Designing a minibinder against the copper-sensing repressor CsoR

The target is the copper-sensing transcriptional repressor CsoR from Eubacteriales, or possibly one domain of it: MEQKKQIQTRLKKIEGQIKGIEKMIENDMCCKDVLIQIAAVRAAVNKVGGLMIQNYAKTCLFEEGDTRCKNDKIESLVSTLTMFLK

The starting minibinder is: DIKKFLKKLKKMSKKTRQKVLLRKLREMTKELEEEIKEKKKNKNKKNIDLLVKVLFKIEKKVAEDPDPDNQDLLASIYAILYELIKKLIN

Here is the predicted structure of the unmutated complex.
């Protein structure tokens, strides 16, 4: 739950950063300045994704009661991690 | 403990910390592979093999990414997967 609030706060900051990029484009700011801000948003989104993957992996590790369900969750976790780490 | 290890790395240069971190992760993966070999029969063998592949992907990403913050995040994910694999081996 505490990490949920951290993720939500980070997402709100990203929202503001994206709105700022929209204004930069509206004001015809140069591509270099816009790309710098896009890179900052990419890094911020990547950090959120990492935190969410940590939560997903912890849930898979510690909420197991049924071996069959555990194996299915592990396969899904691997697929998700493989996509994220591409 | 990977958190304690990462804290020690903060005093190093970017290039040195990357090399030291990568060496540590590779050592941990080697230890897991040896433990997996000792447990010939395991119903979780398929899932363990898949997770080990993810550990190798993380090692590759750590080697390719010069940003220490990204490296630390990858190491944290590695540590969680390491513990999951240890549970599946038992």
């Amino acid at each position: 739950m505490e990490q949920k609030k951290q993720i939500q706060t980070r997402l709100k900051k990203i929202e503001g950063q994206i709105k700022g990029i929209e204004k930069m484009i509206e004001n015809d700011m140069c591509c270099k300045d816009v790309l710098i801000q896009i890179a900052a948003v990419r890094a911020a989104v990547n950090k959120v994704g990492g935190l969410m993957i940590q939560n997903y992996a912890k849930t898979c590790l510690f909420e197991e009661g049924d071996t069959r369900c555990k194996n299915d969750k592990i396969e899904s976790l691997v697929s998700t991690l493989t996509m994220f780490l591409k | 403990d990977i958190k304690k290890f990462l804290k020690k790395l903060k005093k190093m240069s970017k290039k040195t910390r990357q090399k030291v971190l990568l060496r540590k992760l590779r050592e941990m993966t080697k230890e897991l592979e040896e433990e997996i070999k000792e447990k010939k029969k395991n119903k979780n063998k398929k899932n363990i093999d898949l997770l080990v592949k993810v550990l190798f992907k993380i090692e590759k990403k750590v080697a390719e990414d010069p940003d220490p913050d990204n490296q630390d995040l990858l190491a944290s994910i590695y540590a969680i997967l390491y513990e999951l694999i240890k549970k599946l081996i038992n």

Every structure and binding effect described here comes from computation, and none has been measured.

Problem: What happens when the starting binder's lysine 46, in helix 3, is changed to arginine?

Solution: The prediction is essentially unchanged. Arg46 forms a salt bridge with the target's Glu75, but the starting design has no reliable placement on the target, so there are no old contacts to compare. The starting design remains the parent, the design on which the next variant is built.

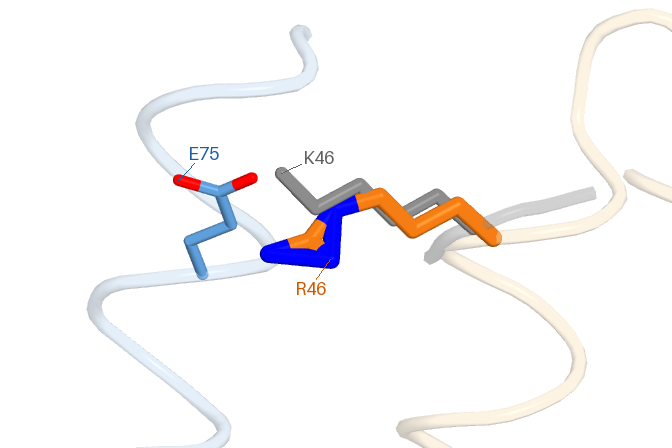
Lysine 46 to arginine beside the target's Glu75, with the old side chain gray, the new one orange and target residues blue. These views use one predicted model apiece and draw its polar contacts as dashes; the discussion ignores those that don't recur across predictions.

Problem: How does the binder respond to asparagine 70 to phenylalanine together with lysine 87 to arginine, both in helix 4?

Solution: The predicted gain is large, and the binder now takes up a well-defined position. Phe70 rests against the target's Asn46 and Phe84, while Arg87 lies against the target's Leu61 and hydrogen-bonds to its backbone. An aromatic ring and a long hydrogen-bond donor may anchor opposite ends of the helix, though neither is tested alone. This variant becomes the parent.

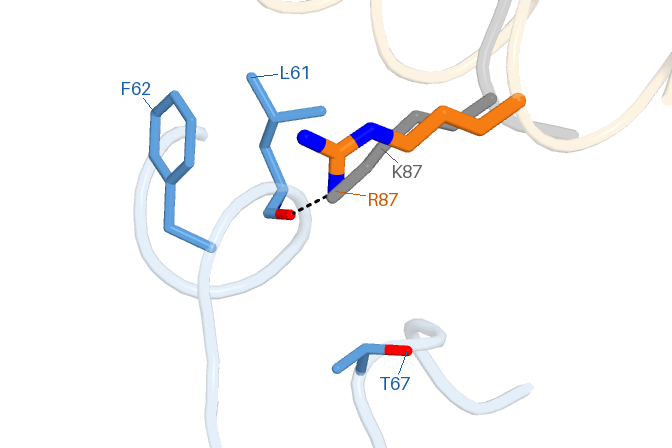
Lysine 87 to arginine, with the target's Leu61, Phe62 and Thr67.

Problem: What follows from changing valine 54 to tyrosine in helix 3 and glutamate 83 to phenylalanine in helix 4?

Solution: The variant comes out far behind in the prediction. In the parent, Val54 sits against the target's Val78 and Leu81, and Glu83 against its Leu61. With both rings present, the model cannot place the binder with confidence. Either may be too bulky for its site, and both are dropped.

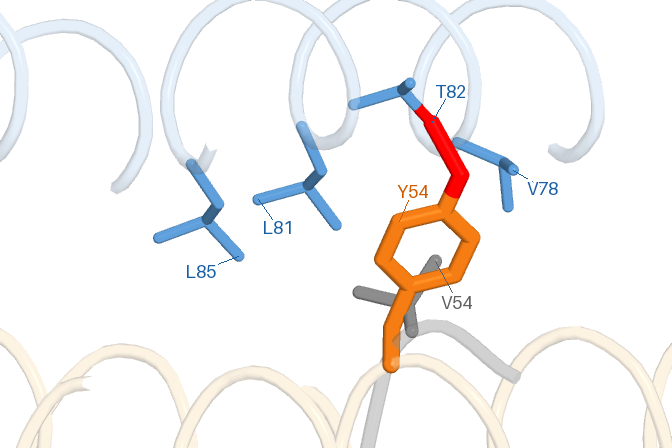
Valine 54 to tyrosine, with the target's Val78, Leu81, Thr82 and Leu85.

Problem: What is the effect of leucine 73 to phenylalanine, in helix 4?

Solution: Predicted affinity decreases. Leu73 nestles among the target's Lys47, Gly50, Leu51 and Gln54, whereas Phe73 only grazes Leu51. The binder's Lys61 gains a hydrogen bond to the backbone of the target's Leu85, but along helix 4, Phe70, Ile77 and Ile80 lose the target's Phe84, Gly50 and Lys58, respectively. The rigid ring probably fits this shallow site poorly and shifts the helix. Leu73 stays.

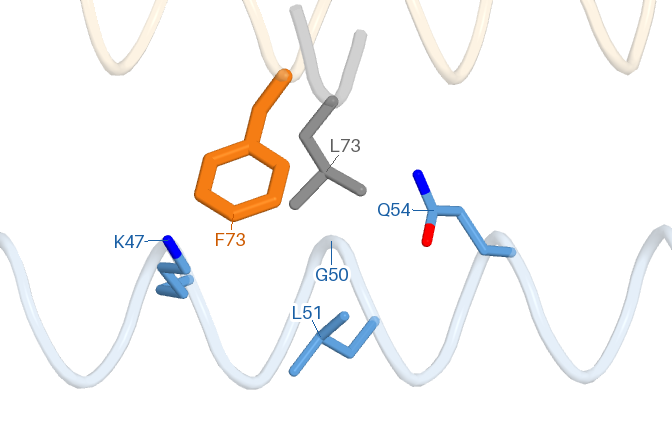
Leucine 73 to phenylalanine, with the target's Lys47, Gly50, Leu51 and Gln54.

Problem: How does the design fare with leucine 50 to isoleucine, in helix 3, and leucine 73 to alanine?

Solution: It is predicted to bind much worse, and no dependable binding arrangement emerges. The parent's Leu50 contacts the target's Val78, and its Leu73 covers the patch around the target's Gly50. Alanine may leave that patch underfilled, or isoleucine may meet Val78 at an awkward angle. The pair cannot be disentangled, and neither is kept.

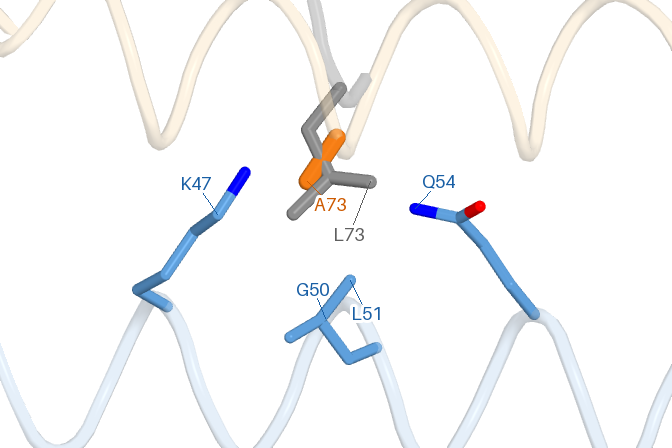
Leucine 73 to alanine, with the target's Lys47, Gly50, Leu51 and Gln54.

Problem: What do phenylalanine 70 to isoleucine and isoleucine 80 to proline do in helix 4?

Solution: They bring a large predicted loss and leave the binder's placement uncertain. In the parent, Phe70 meets the target's Asn46 and Phe84, and Ile80 its Ala57, Lys58 and Leu61. Proline lacks the backbone hydrogen that a helix relies on, making it a likely cause, although losing the ring may also matter. The parent stands.

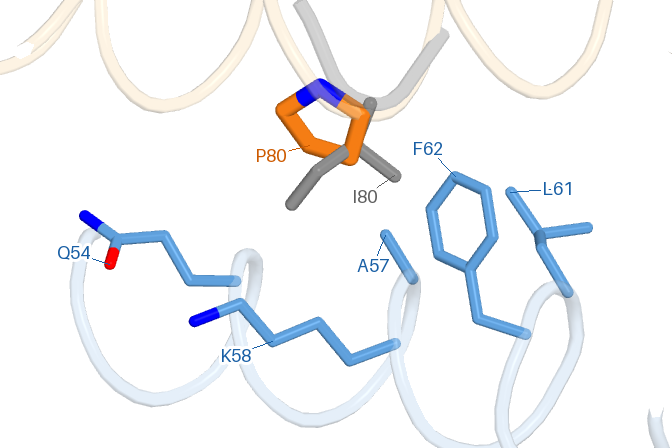
Isoleucine 80 to proline, with the target's Ala57, Lys58 and Leu61 among the residues drawn.

Problem: What comes of isoleucine 77 to tyrosine, in the middle of helix 4?

Solution: The modelled interaction gets much weaker. Ile77 fits against the target's Gly50, Ile53 and Gln54, while the tyrosine variant finds no convincing position on the target. Glycine lets a neighboring helix approach closely, and that close fit probably leaves too little room for a long ring with a polar tip. Ile77 is retained.

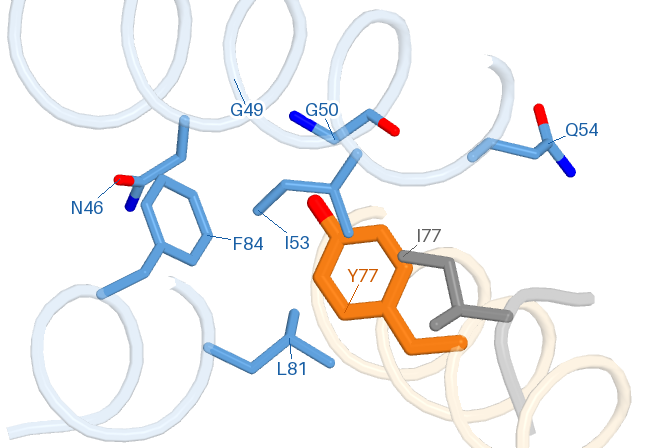
Isoleucine 77 to tyrosine, with nearby target residues including Gly50, Ile53 and Gln54.

Problem: What results from aspartate 69 to glutamate combined with leucine 73 to isoleucine, both in helix 4?

Solution: Predicted affinity increases. Asp69 only skims the target's Lys47, but the longer Glu69 lies along it and forms salt bridges with both Lys47 and the target's Arg10. Ile73 keeps the target's Lys47, Gly50 and Leu51 while giving up Gln54.

Elsewhere in the binder, Asp67 gains a salt bridge and Phe70 a contact with that same Lys47. Lys57 reaches the target's Leu85, and Leu84 loses the target's Cys60. Better charge pairing is a plausible explanation, though isoleucine may contribute. Both substitutions pass into the new parent.

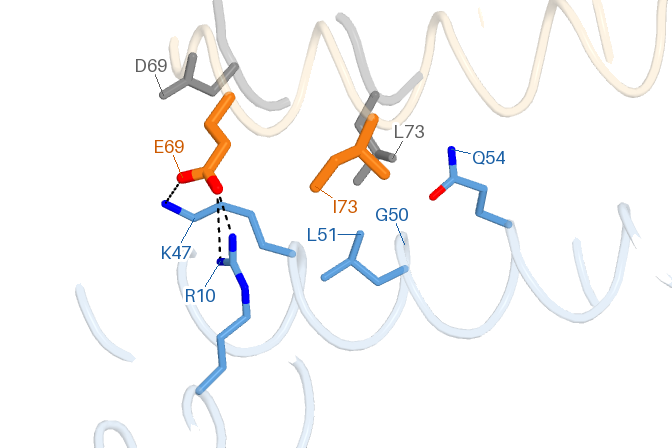
Aspartate 69 to glutamate and leucine 73 to isoleucine, with the target's Arg10, Lys47, Gly50, Leu51 and Gln54.

Problem: How does the binder take lysine 46 to leucine along with aspartate 67 to proline, in the loop before helix 4?

Solution: The predicted loss is large. Lys46 and Asp67 form salt bridges with the target's Glu75 and Lys47, respectively, and neither replacement keeps a lasting contact. The binder's Glu69 also loses the target's Arg10 and Lys47. Gains at the binder's Lys61 and Leu84 do not compensate. This suggests that the charge pairs matter collectively, although proline may also reshape the loop. The variant is set aside.

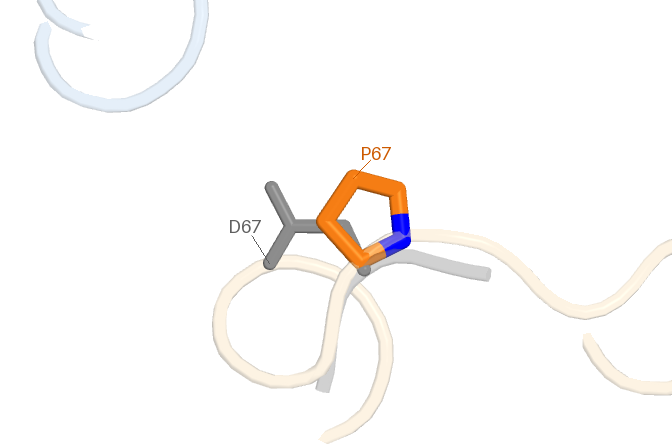
Aspartate 67 to proline, with the old binder overlaid on the new pose and no target residue near enough to draw.

Problem: What happens with leucine 81 to valine and leucine 84 to phenylalanine, in helix 4?

Solution: The variant comes out level with the parent in the prediction. The binder's Leu81 contacts the target's own Leu81, whereas Val81 just brushes the target's Leu61. Leu84 lightly touches the target's Cys60, Leu61 and Leu77, while Phe84 settles against its Leu61, Phe62, Cys69 and Ile74.

The binder's Ile80 and Arg87 pick up the target's Phe62, but Ile80 and Glu83 lose its Leu61, and the binder's Leu51 loses the target's Val78. Gains and losses may cancel. The parent is unchanged.

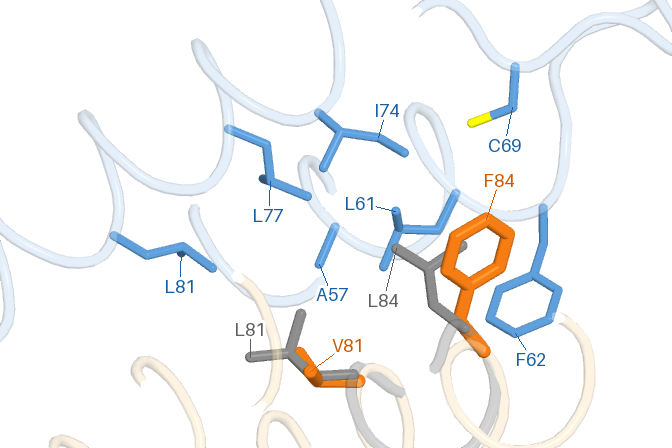
Leucine 81 to valine and leucine 84 to phenylalanine, with target residues including Leu61, Phe62, Cys69, Ile74 and Leu81.

Problem: What does valine 54 to alanine do in helix 3?

Solution: This variant is predicted to bind better. Val54 contacts the target's Val78 and Leu81, and Ala54 keeps only Val78. Around it, the binder's Leu50, Ile58 and Leu74 gain the target's Glu75, Leu81 and Leu85, respectively, while the binder's Leu51, Lys57 and Phe70 lose the target's Val78, Thr82 and Phe84. Alanine is small and favors helices, so it may let helix 3 settle more comfortably, which would also fit the setback with the variant carrying Tyr54. Ala54 joins the parent.

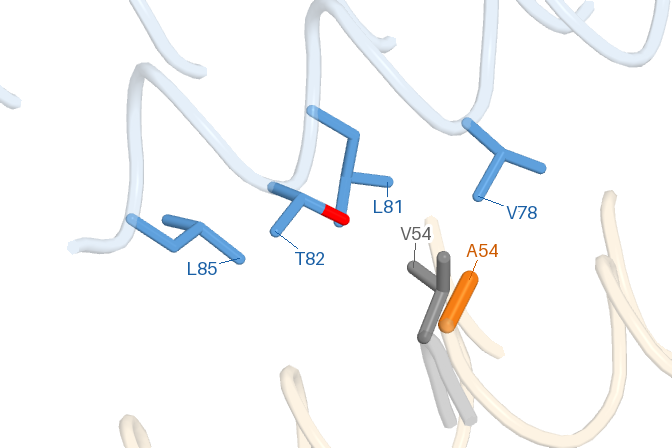
Valine 54 to alanine, with the target's Val78, Leu81, Thr82 and Leu85.

Problem: What does lysine 46 to arginine do in this parent?

Solution: Predicted affinity holds steady. Both side chains form a salt bridge with the target's Glu75, so either positive group seems to serve. Lys46 stays.

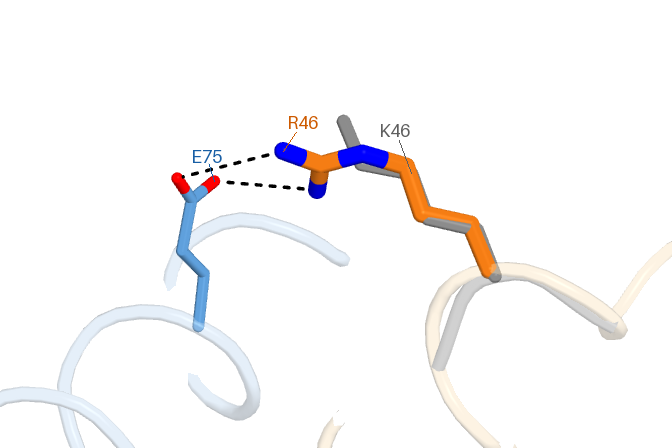
Lysine 46 to arginine, with the target's Glu75.

Problem: What is the result of leucine 55 to methionine, in helix 3?

Solution: There is no appreciable predicted gain or loss. Neither side chain stays in touch with the target, which probably explains the indifference, although the binder's Phe70 regains the target's Phe84. The substitution is not carried forward.

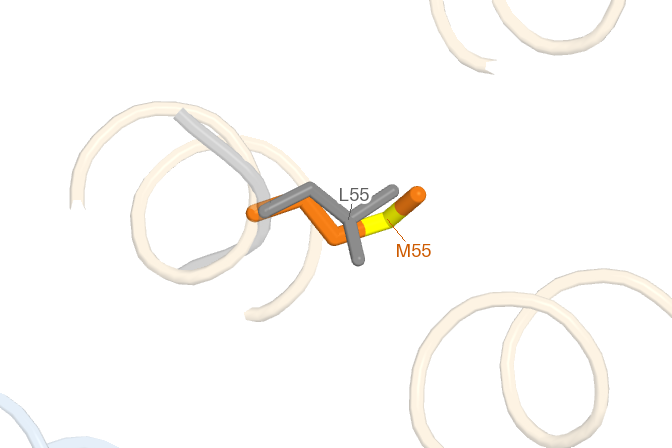
Leucine 55 to methionine, with no target residue close enough to show.

Problem: How does leucine 84 to methionine affect the design?

Solution: The modelled interaction is about as strong as before. In this parent, Leu84 rests against the target's Cys60 and Leu61. The flexible Met84 keeps both and also reaches the target's Ala57 and Leu77, so the wider contact does not account for the flat result. Leu84 remains.

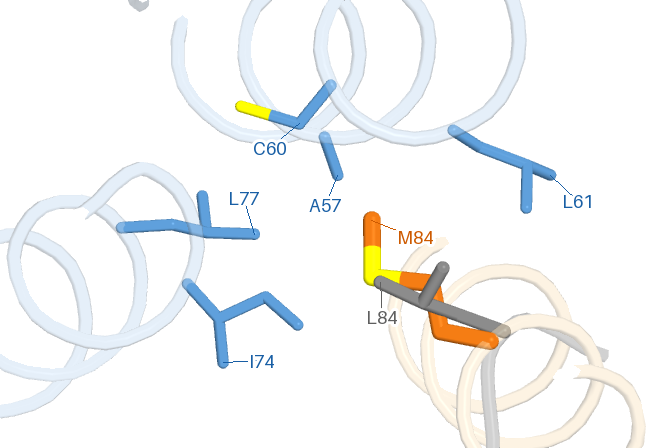
Leucine 84 to methionine, with the target's Ala57, Cys60, Leu61, Ile74 and Leu77.

Problem: What follows from lysine 46 to tyrosine together with glutamate 69 to tryptophan?

Solution: Predicted affinity decreases sharply. Tyr46 lies against the target's Glu75 and hydrogen-bonds to it, replacing the salt bridge. Trp69 leans on the target's Lys47 and Leu51 but cannot reproduce glutamate's salt bridges with Arg10 and Lys47. The binder's Ser76 gains a hydrogen bond to the target's Gln54, while Phe70 loses the target's Lys47. Neutral rings appear to be poor stand-ins for these charges, though each one's share is unknown. Neither is adopted.

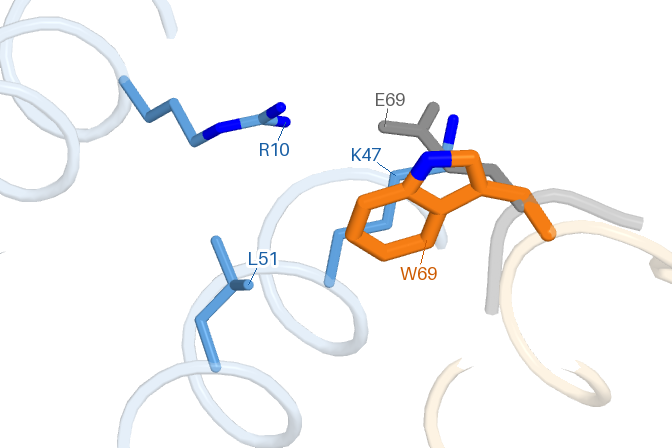
Glutamate 69 to tryptophan, with the target's Arg10, Lys47 and Leu51.

Problem: What happens when lysine 46 to arginine and leucine 84 to methionine are combined?

Solution: The prediction again shows little difference. Arg46 preserves the salt bridge with the target's Glu75, and Met84 adds the target's Ala57 and Leu77 to Cys60 and Leu61. The substitutions behave together as they do separately, and the parent is kept.

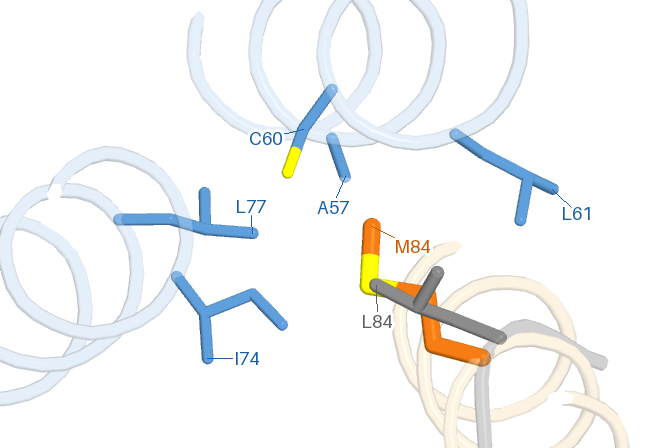
Leucine 84 to methionine, with the target's Ala57, Cys60, Leu61, Ile74 and Leu77.

The best design overall carries valine 54 to alanine, aspartate 69 to glutamate, asparagine 70 to phenylalanine, leucine 73 to isoleucine and lysine 87 to arginine. It has a confidently modelled interface and is predicted to bind far better than the starting design.

Its sequence is: DIKKFLKKLKKMSKKTRQKVLLRKLREMTKELEEEIKEKKKNKNKKNIDLLVKALFKIEKKVAEDPDPEFQDILASIYAILYELIKRLIN

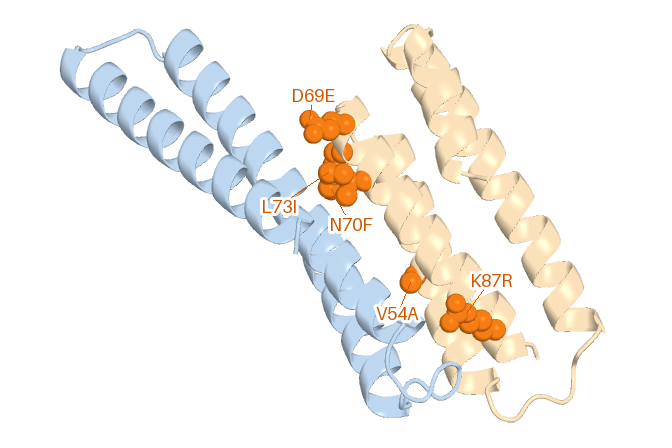
The whole final complex, with the target pale blue, the binder pale orange and side chains that differ from the start as orange spheres.

For this target, the predictions favor two helices with closely fitted nonpolar side chains, flanked by complementary charges. On binder helix 4, aliphatic residues at 73, 77 and 80 follow the target from Lys47 to Leu61. Phe70, beside the target's Asn46 and Lys47, and Arg87, at its Leu61 backbone, are favored as a pair, while position 84 accepts leucine or methionine. On helix 3, a small residue at 54 is preferred, with Leu50, Leu51 and Ile58 meeting the target's Val78, Ile74 and Leu81.

The predictions also favor acidic residues at binder positions 67 and 69, facing the target's basic patch of Lys47 and Arg10, and lysine or arginine at 46 opposite its Glu75. They argue against aromatic rings at 73 and 77. With less certainty, because the substitutions come in pairs, they also disfavor rings at 54 and 83, alanine at 73, proline at 67 or 80, and neutral replacements for the salt-bridging residues.